# Nanobody edits against a *Campylobacter concisus* BspA protein

The target was a BspA family leucine-rich repeat surface protein from *Campylobacter concisus*.

Target sequence: MVIFTPKTKKDLENLVVNPDINLVEIDVTNITDMSFLFKDSKRENFDGIEEWNVSNVIDMKEIFYGCQNFNQDISLWDVSKVKDMTNAFAFTNFNQDLSSWKLDSIEKIVNADPFLGNSSMKQEFKPSPFNKAGFSSNNINKL

Starting nanobody, numbered sequentially along the chain: EVQLVESGGGLVQAGGSLRLSCVASGIIIEDNMMAWYRQPPGNERDWVATIGDEHTAYADSVKGRFTVSRDNAKNTLYLQMNSLEPEDTATYYCWDKDNAIWGQGTLVTVSS

All structures here were computed, and every verdict on binding is a prediction drawn from a modelled interface, not a measurement.

## CDR2 and its neighbouring loops

The first mutant, Ile51Pro in the binder's CDR2, was far less likely to bind than the starting design, by the model. Ile51 had only grazed target Phe91, yet with proline the nanobody could not be placed reliably. Proline removes a backbone hydrogen-bond donor and restricts the chain, so it may have distorted the base of the loop. The starting design remained the incumbent.

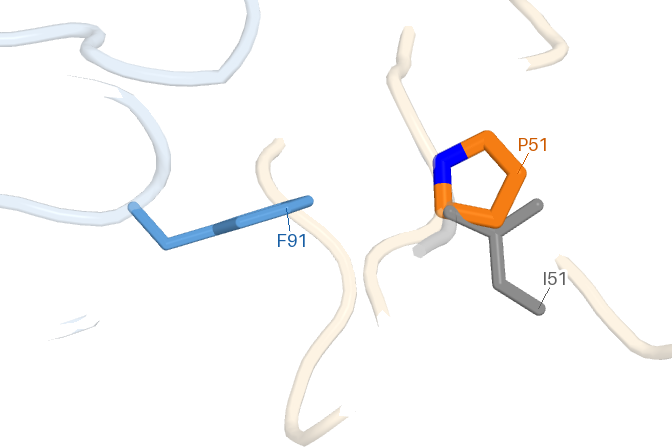
Ile51Pro laid onto the earlier pose near target Phe91, with the old side chain in gray, the new one in orange and the target in blue. Here and below, any dashes link polar atoms that lie close in one sampled model; only those that persist from model to model count as bonds in the text.

Combining Asn32His, Gly52Arg, Lys97Phe and Asn99Asp also made predicted binding far less likely. In CDR2, Arg52 formed a salt bridge with target Glu62 and lay against target Tyr65 and Phe91. In CDR3, Phe97 met target Leu116 and Ile140 but lacked the lysine's hydrogen bonds to target Asn87 and Asn111. Binder positions 32 and 99 made no lasting contact before or after. Losing the polar contacts at 97 was a plausible cost, although no edit was isolated.

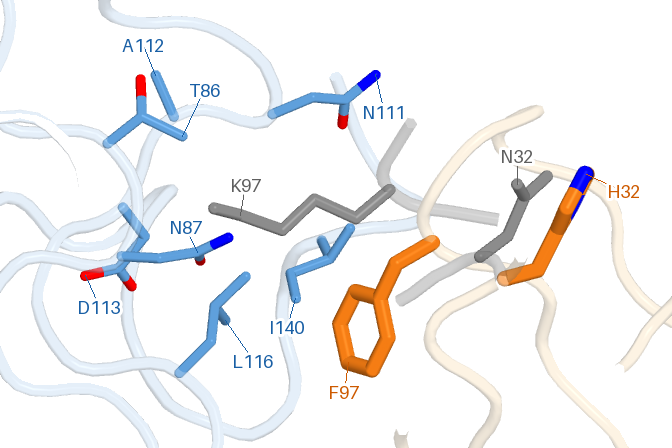
Lys97Phe and Asn32His, with target residues including Asn87, Asn111, Leu116 and Ile140.

The model judged Thr56Ile, in CDR2, less likely to bind than the incumbent. Both side chains merely brushed target Phe91. Elsewhere, binder Met33 gained contact with target Asn87 and binder Asp53 a hydrogen bond to target Tyr65, while binder Thr50 left target Gly117. These mixed changes did not explain the decline.

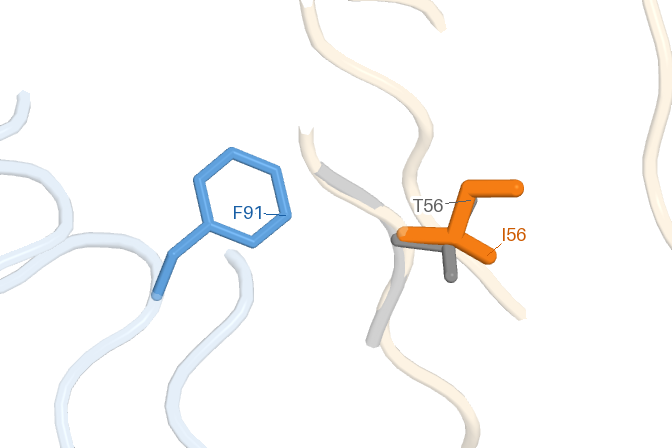
Thr56Ile beside target Phe91.

With His55Leu, binding was much less likely in the model. This CDR2 histidine had hydrogen-bonded to target Asp40 while resting against target Tyr65, Gly66 and Phe91, and the mutant had no dependable binding orientation. Leucine offers nonpolar bulk but no side-chain hydrogen bond, which suggests that the site needed histidine's polarity, its flat ring or both.

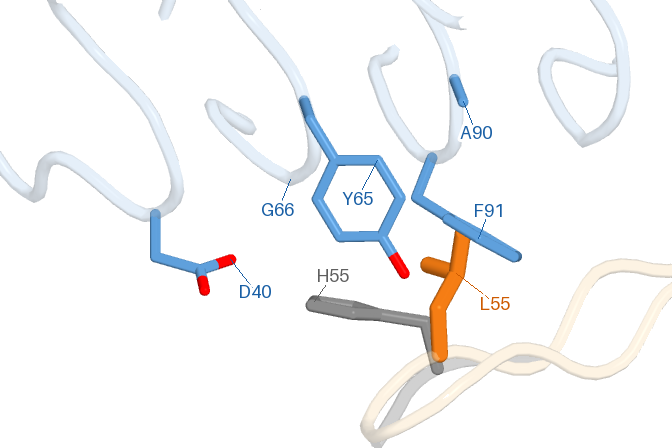
His55Leu laid onto the earlier pose, among target Asp40, Tyr65, Gly66, Ala90 and Phe91.

A mutant carrying Thr50Ile, Gly52Lys and Asp53Ser in CDR2 and Ala100Pro in CDR3 was predicted to be far less likely to bind. Thr50 had lain against target Phe91, Leu116 and Gly117, whereas the other three residues had made only glancing contacts. No convincing complex emerged. Crowding by isoleucine or a proline-induced change in CDR3 could have been responsible, but the edits could not be separated.

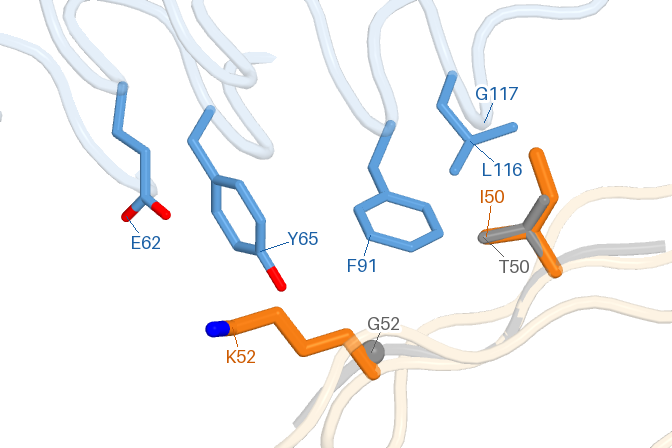
Thr50Ile and Gly52Lys laid onto the earlier pose, with target Glu62, Tyr65, Phe91, Leu116 and Gly117.

Gly52Met made the nanobody more likely to bind, by the model. Glycine had scarcely reached target Tyr65 and Phe91; methionine packed against both, and its backbone formed a hydrogen bond to that tyrosine. Binder Asp53 also bonded to the tyrosine and binder Met33 reached target Asn87, although binder Thr50 lost target Leu116. A long, flexible side chain probably filled unused space beside the two aromatic rings. This mutant became the incumbent.

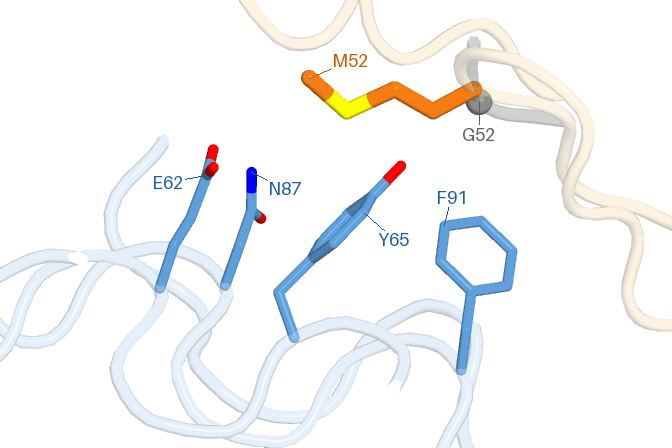
Gly52Met with target Glu62, Tyr65, Asn87 and Phe91.

## CDR3, CDR1 and the surface around target Asn87

Added to that design, Lys97Gln raised the modelled likelihood of binding. Glutamine kept the hydrogen bonds to target Asn87 and the backbone of target Asp113, gave up one to the backbone of target Asn111, and added packing against target Ala112. Binder Ala35 took over from binder Trp95 in touching target Leu116, and binder Trp102 met target Ser136. A shorter, neutral amide may have satisfied this polar site without the cost of partly burying a charge. The incumbent now carried Gly52Met and Lys97Gln.

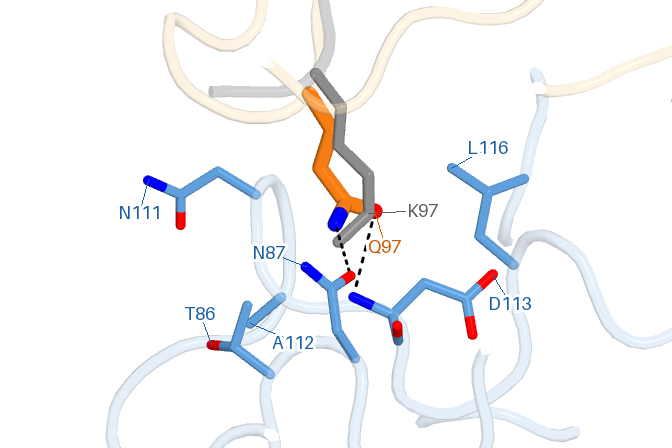
Lys97Gln among target Thr86, Asn87, Asn111, Ala112, Asp113 and Leu116.

In CDR1, Asn32Tyr left the nanobody less likely to bind, according to the model. Neither residue held a persistent contact with the target. However, binder Met52 lost its backbone hydrogen bond to target Tyr65, and the recently gained contacts of binder Ala35 and Trp102 disappeared. The larger ring may have acted indirectly, by shifting the neighbouring loops.

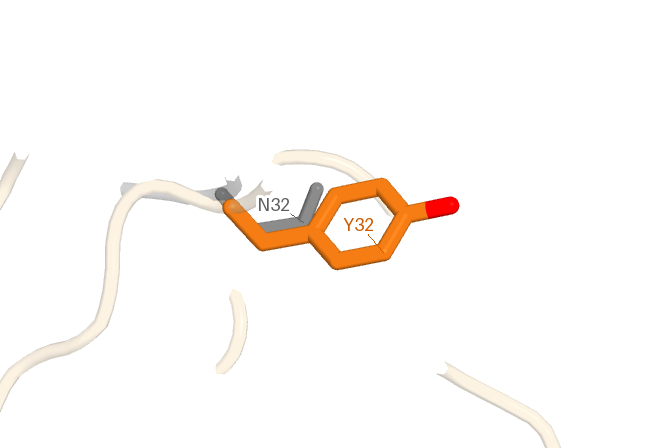
Asn32Tyr, with no target residue close enough to be drawn.

Together, Met33Ala, Asp53Val, Trp95Phe and Asp98Glu gave a mutant that the model found far less likely to bind. Alanine lost the packing of binder Met33 against target Asn87, Phe91 and Leu116, and valine lost the hydrogen bond from binder position 53 to target Tyr65. The nanobody adopted a different pose, with its Phe95 against target Ile109 and Val110 and a backbone hydrogen bond from its Glu98 to target Lys132. Removing two supports at once may have released the original arrangement, though no single edit could be blamed.

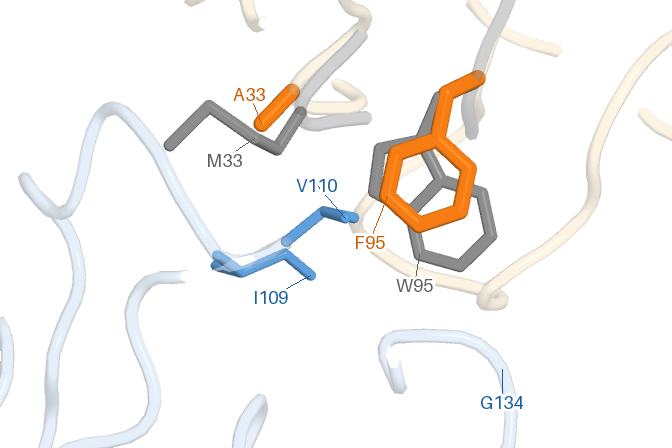
Met33Ala and Trp95Phe, with the old binder laid onto the new pose near target Ile109, Val110 and Gly134.

## Loop positions near target Phe91 and Asn111

By the model, Thr56Gly was far less likely to bind than the incumbent. The threonine had made only marginal contact with target Phe91, but without it the complex had no well-defined arrangement. Direct contacts did not account for so large an effect. Glycine may have loosened the backbone between binder His55 and Ala57, both of which faced the target.

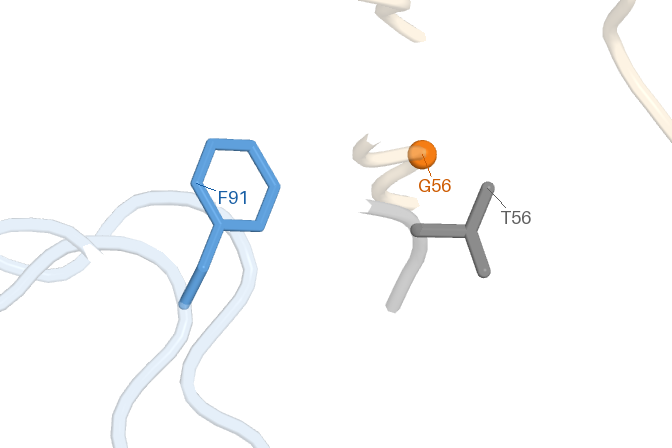
Thr56Gly near target Phe91.

The CDR3 edit Gln97Tyr sharply lowered the predicted likelihood of binding. Glutamine had hydrogen-bonded to target Asn87 and the backbone of target Asp113, whereas the tyrosine mutant could not be positioned with confidence. A rigid ring was probably a poor match for this polar site, a reading consistent with the earlier mutant that contained Phe97.

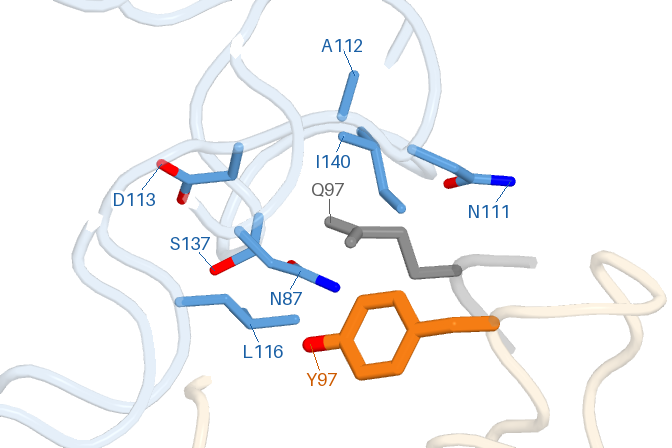
Gln97Tyr with target residues including Asn87, Asn111, Asp113, Leu116 and Ile140.

Thr56Ile, now made on the incumbent bearing Met52 and Gln97, was again less likely to bind in the model. Its contact with target Phe91 stayed slight. Binder Gln97 lost its packing against target Ala112 and its bond to the backbone of target Asp113, and binder Glu54 came close to the similarly charged target Asp40. Since both isoleucine and glycine fared worse, threonine may have helped to shape CDR2.

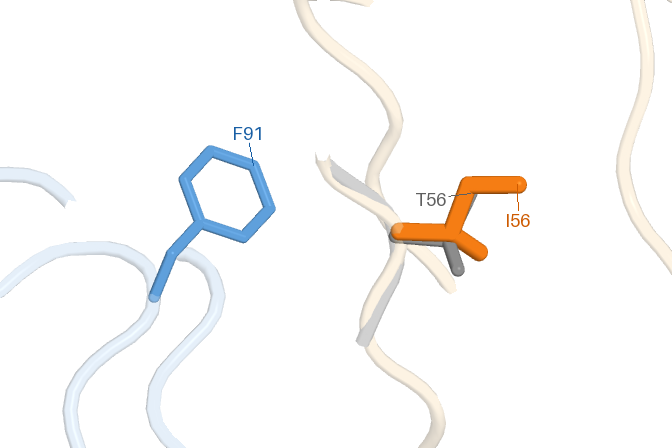
Thr56Ile shown with target Phe91.

Asp98Thr, in CDR3, was also modelled as less likely to bind. Aspartate had only skimmed target Asn111, and threonine gained a backbone hydrogen bond to it, while binder Met33 lost contact with target Asn87. This exchange did not clearly explain the result, but it showed that an extra hydrogen bond need not improve a design.

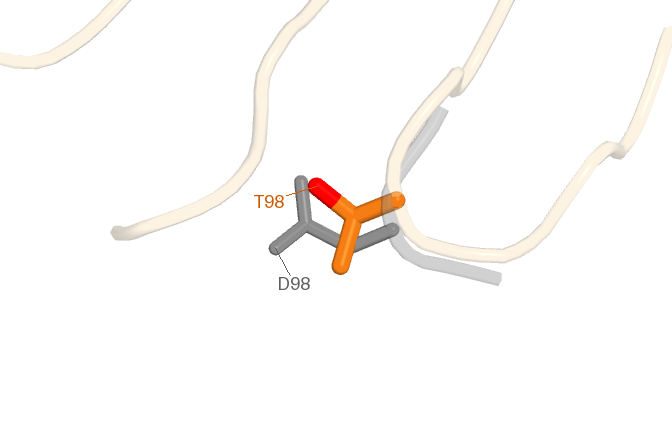
Asp98Thr, with no target residue near enough to appear.

## CDR2 along target Tyr65 and Phe91

The combination of Ala35Leu, Thr50Val, His55Lys and Thr56Arg was far less likely to bind, by the model. In the incumbent, Ala35 had touched target Leu116, Thr50 had met target Phe91 and Gly117, and His55 had bonded to target Asp40. The mutant yielded no trustworthy placement. Although lysine could in principle pair with that aspartate, it lacks histidine's ring, and binder positions 55 and 56 had each been sensitive to single edits. Either could have contributed.

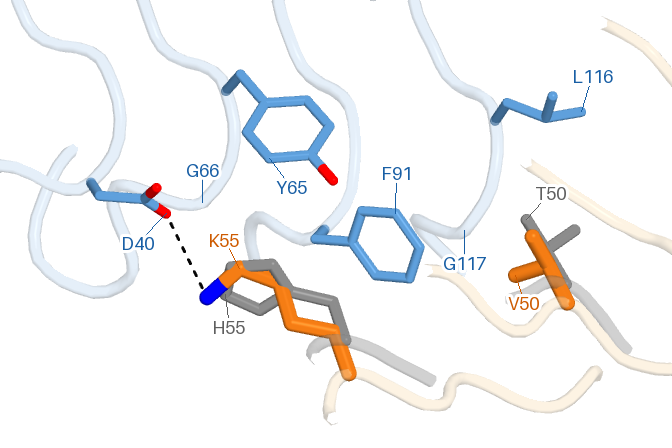
His55Lys and Thr50Val with target Asp40, Tyr65, Gly66, Phe91, Leu116 and Gly117.

Four CDR2 edits, Thr50Val, Ile51Tyr, Asp53Glu and His55Tyr, together made binding much less likely in the prediction. The incumbent's Asp53 and His55 had hydrogen-bonded to target Tyr65 and Asp40, respectively, but the mutant's position was too uncertain for new contacts to be assigned. The two tyrosines may have been too bulky for the loop, although neither was tested alone.

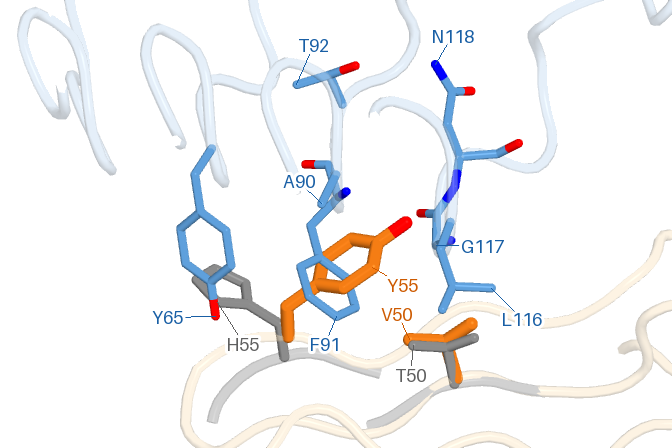
His55Tyr and Thr50Val laid onto the earlier pose, with target residues including Tyr65, Phe91, Leu116 and Gly117.

With Thr50Val, Met52Lys, Asp53Glu and Tyr58Asn, all in CDR2, the model found the nanobody more likely to bind. Val50, similar in shape to threonine but nonpolar, added target Leu116 to its contacts with target Phe91 and Gly117. Lys52 preserved methionine's packing against target Tyr65 and Phe91, presumably through its aliphatic stem, along with the backbone hydrogen bond. The longer Glu53 kept the bond to target Tyr65 and formed a salt bridge with target Lys39, despite approaching the negative charge of target Asp40. Binder position 58 stayed at the fringe of target Ser119.

Nearby, binder Tyr37 came against target Leu116 as binder Ala35 and Gln97 lost contact with it. The salt bridge and nonpolar packing were plausible sources of the gain, but credit belonged to the set: Val50, Lys52 and Glu53 had each appeared in much poorer combinations. All four edits passed into the incumbent.

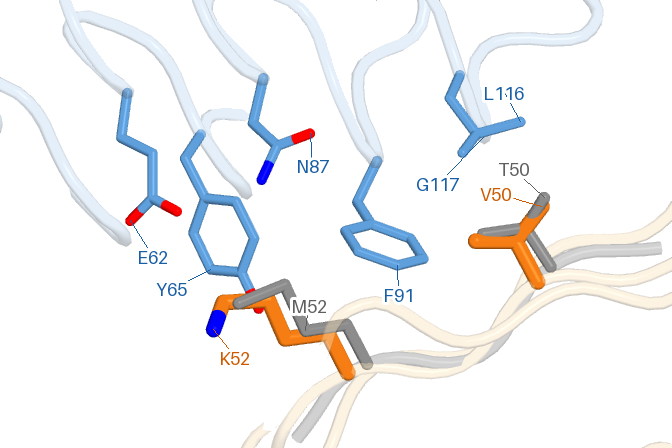
Met52Lys and Thr50Val with target Glu62, Tyr65, Asn87, Phe91, Leu116 and Gly117.

Ile51Met was about as likely to bind as the incumbent, by the model. Methionine, like isoleucine, hardly touched target Phe91. The position apparently tolerated another nonpolar residue that, unlike proline, left the backbone chemistry intact. The edit was not retained.

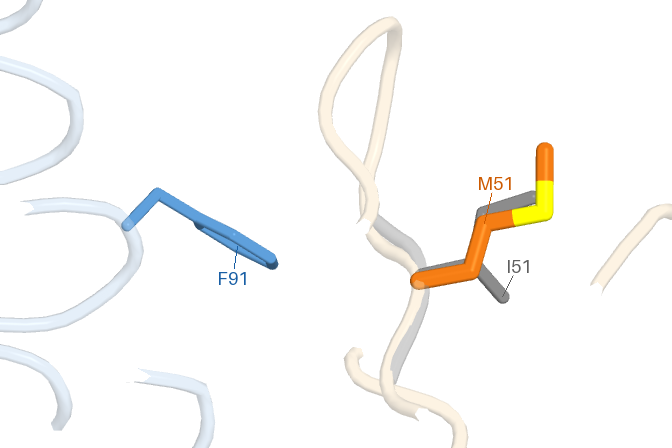
Ile51Met beside target Phe91.

## The interface as a whole

The best design carried Thr50Val, Gly52Lys, Asp53Glu, Tyr58Asn and Lys97Gln. By the model, it was far more likely to bind than the starting nanobody, and its interface was predicted with confidence.

Final sequence: EVQLVESGGGLVQAGGSLRLSCVASGIIIEDNMMAWYRQPPGNERDWVAVIKEEHTANADSVKGRFTVSRDNAKNTLYLQMNSLEPEDTATYYCWDQDNAIWGQGTLVTVSS

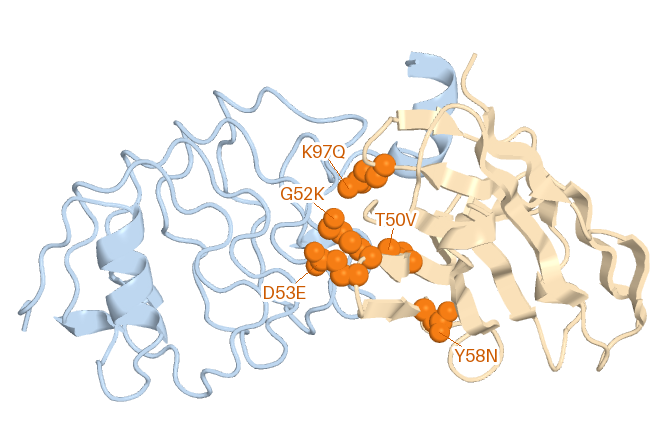
The whole final complex, with the target in pale blue, the binder in pale orange and side chains that differ from the start as orange spheres.

The predictions favored a binder that covered target Tyr65, Phe91 and Leu116 and supplied hydrogen bonds around them. Binder Met33, Val50 and Ala57 provided nonpolar packing, supported by framework Tyr37 and Trp47, while framework Arg45 and Trp102 met the target helix at Ile140. At binder position 52, a long, flexible side chain suited the two aromatic rings: methionine helped on its own, and lysine served within one combination.

The favored polar contacts came from a histidine at binder position 55 facing target Asp40, a neutral amide at 97 facing target Asn87 and the backbone of target Asp113, and an acidic residue at 53 facing target Tyr65, with glutamate also reaching target Lys39. The predictions disfavored aromatic rings at binder position 97 and replacement of His55. They also disfavored proline at 51, tyrosine at 32, and glycine or isoleucine in place of Thr56, all binder positions with little or no target contact that may instead have held the loops in shape.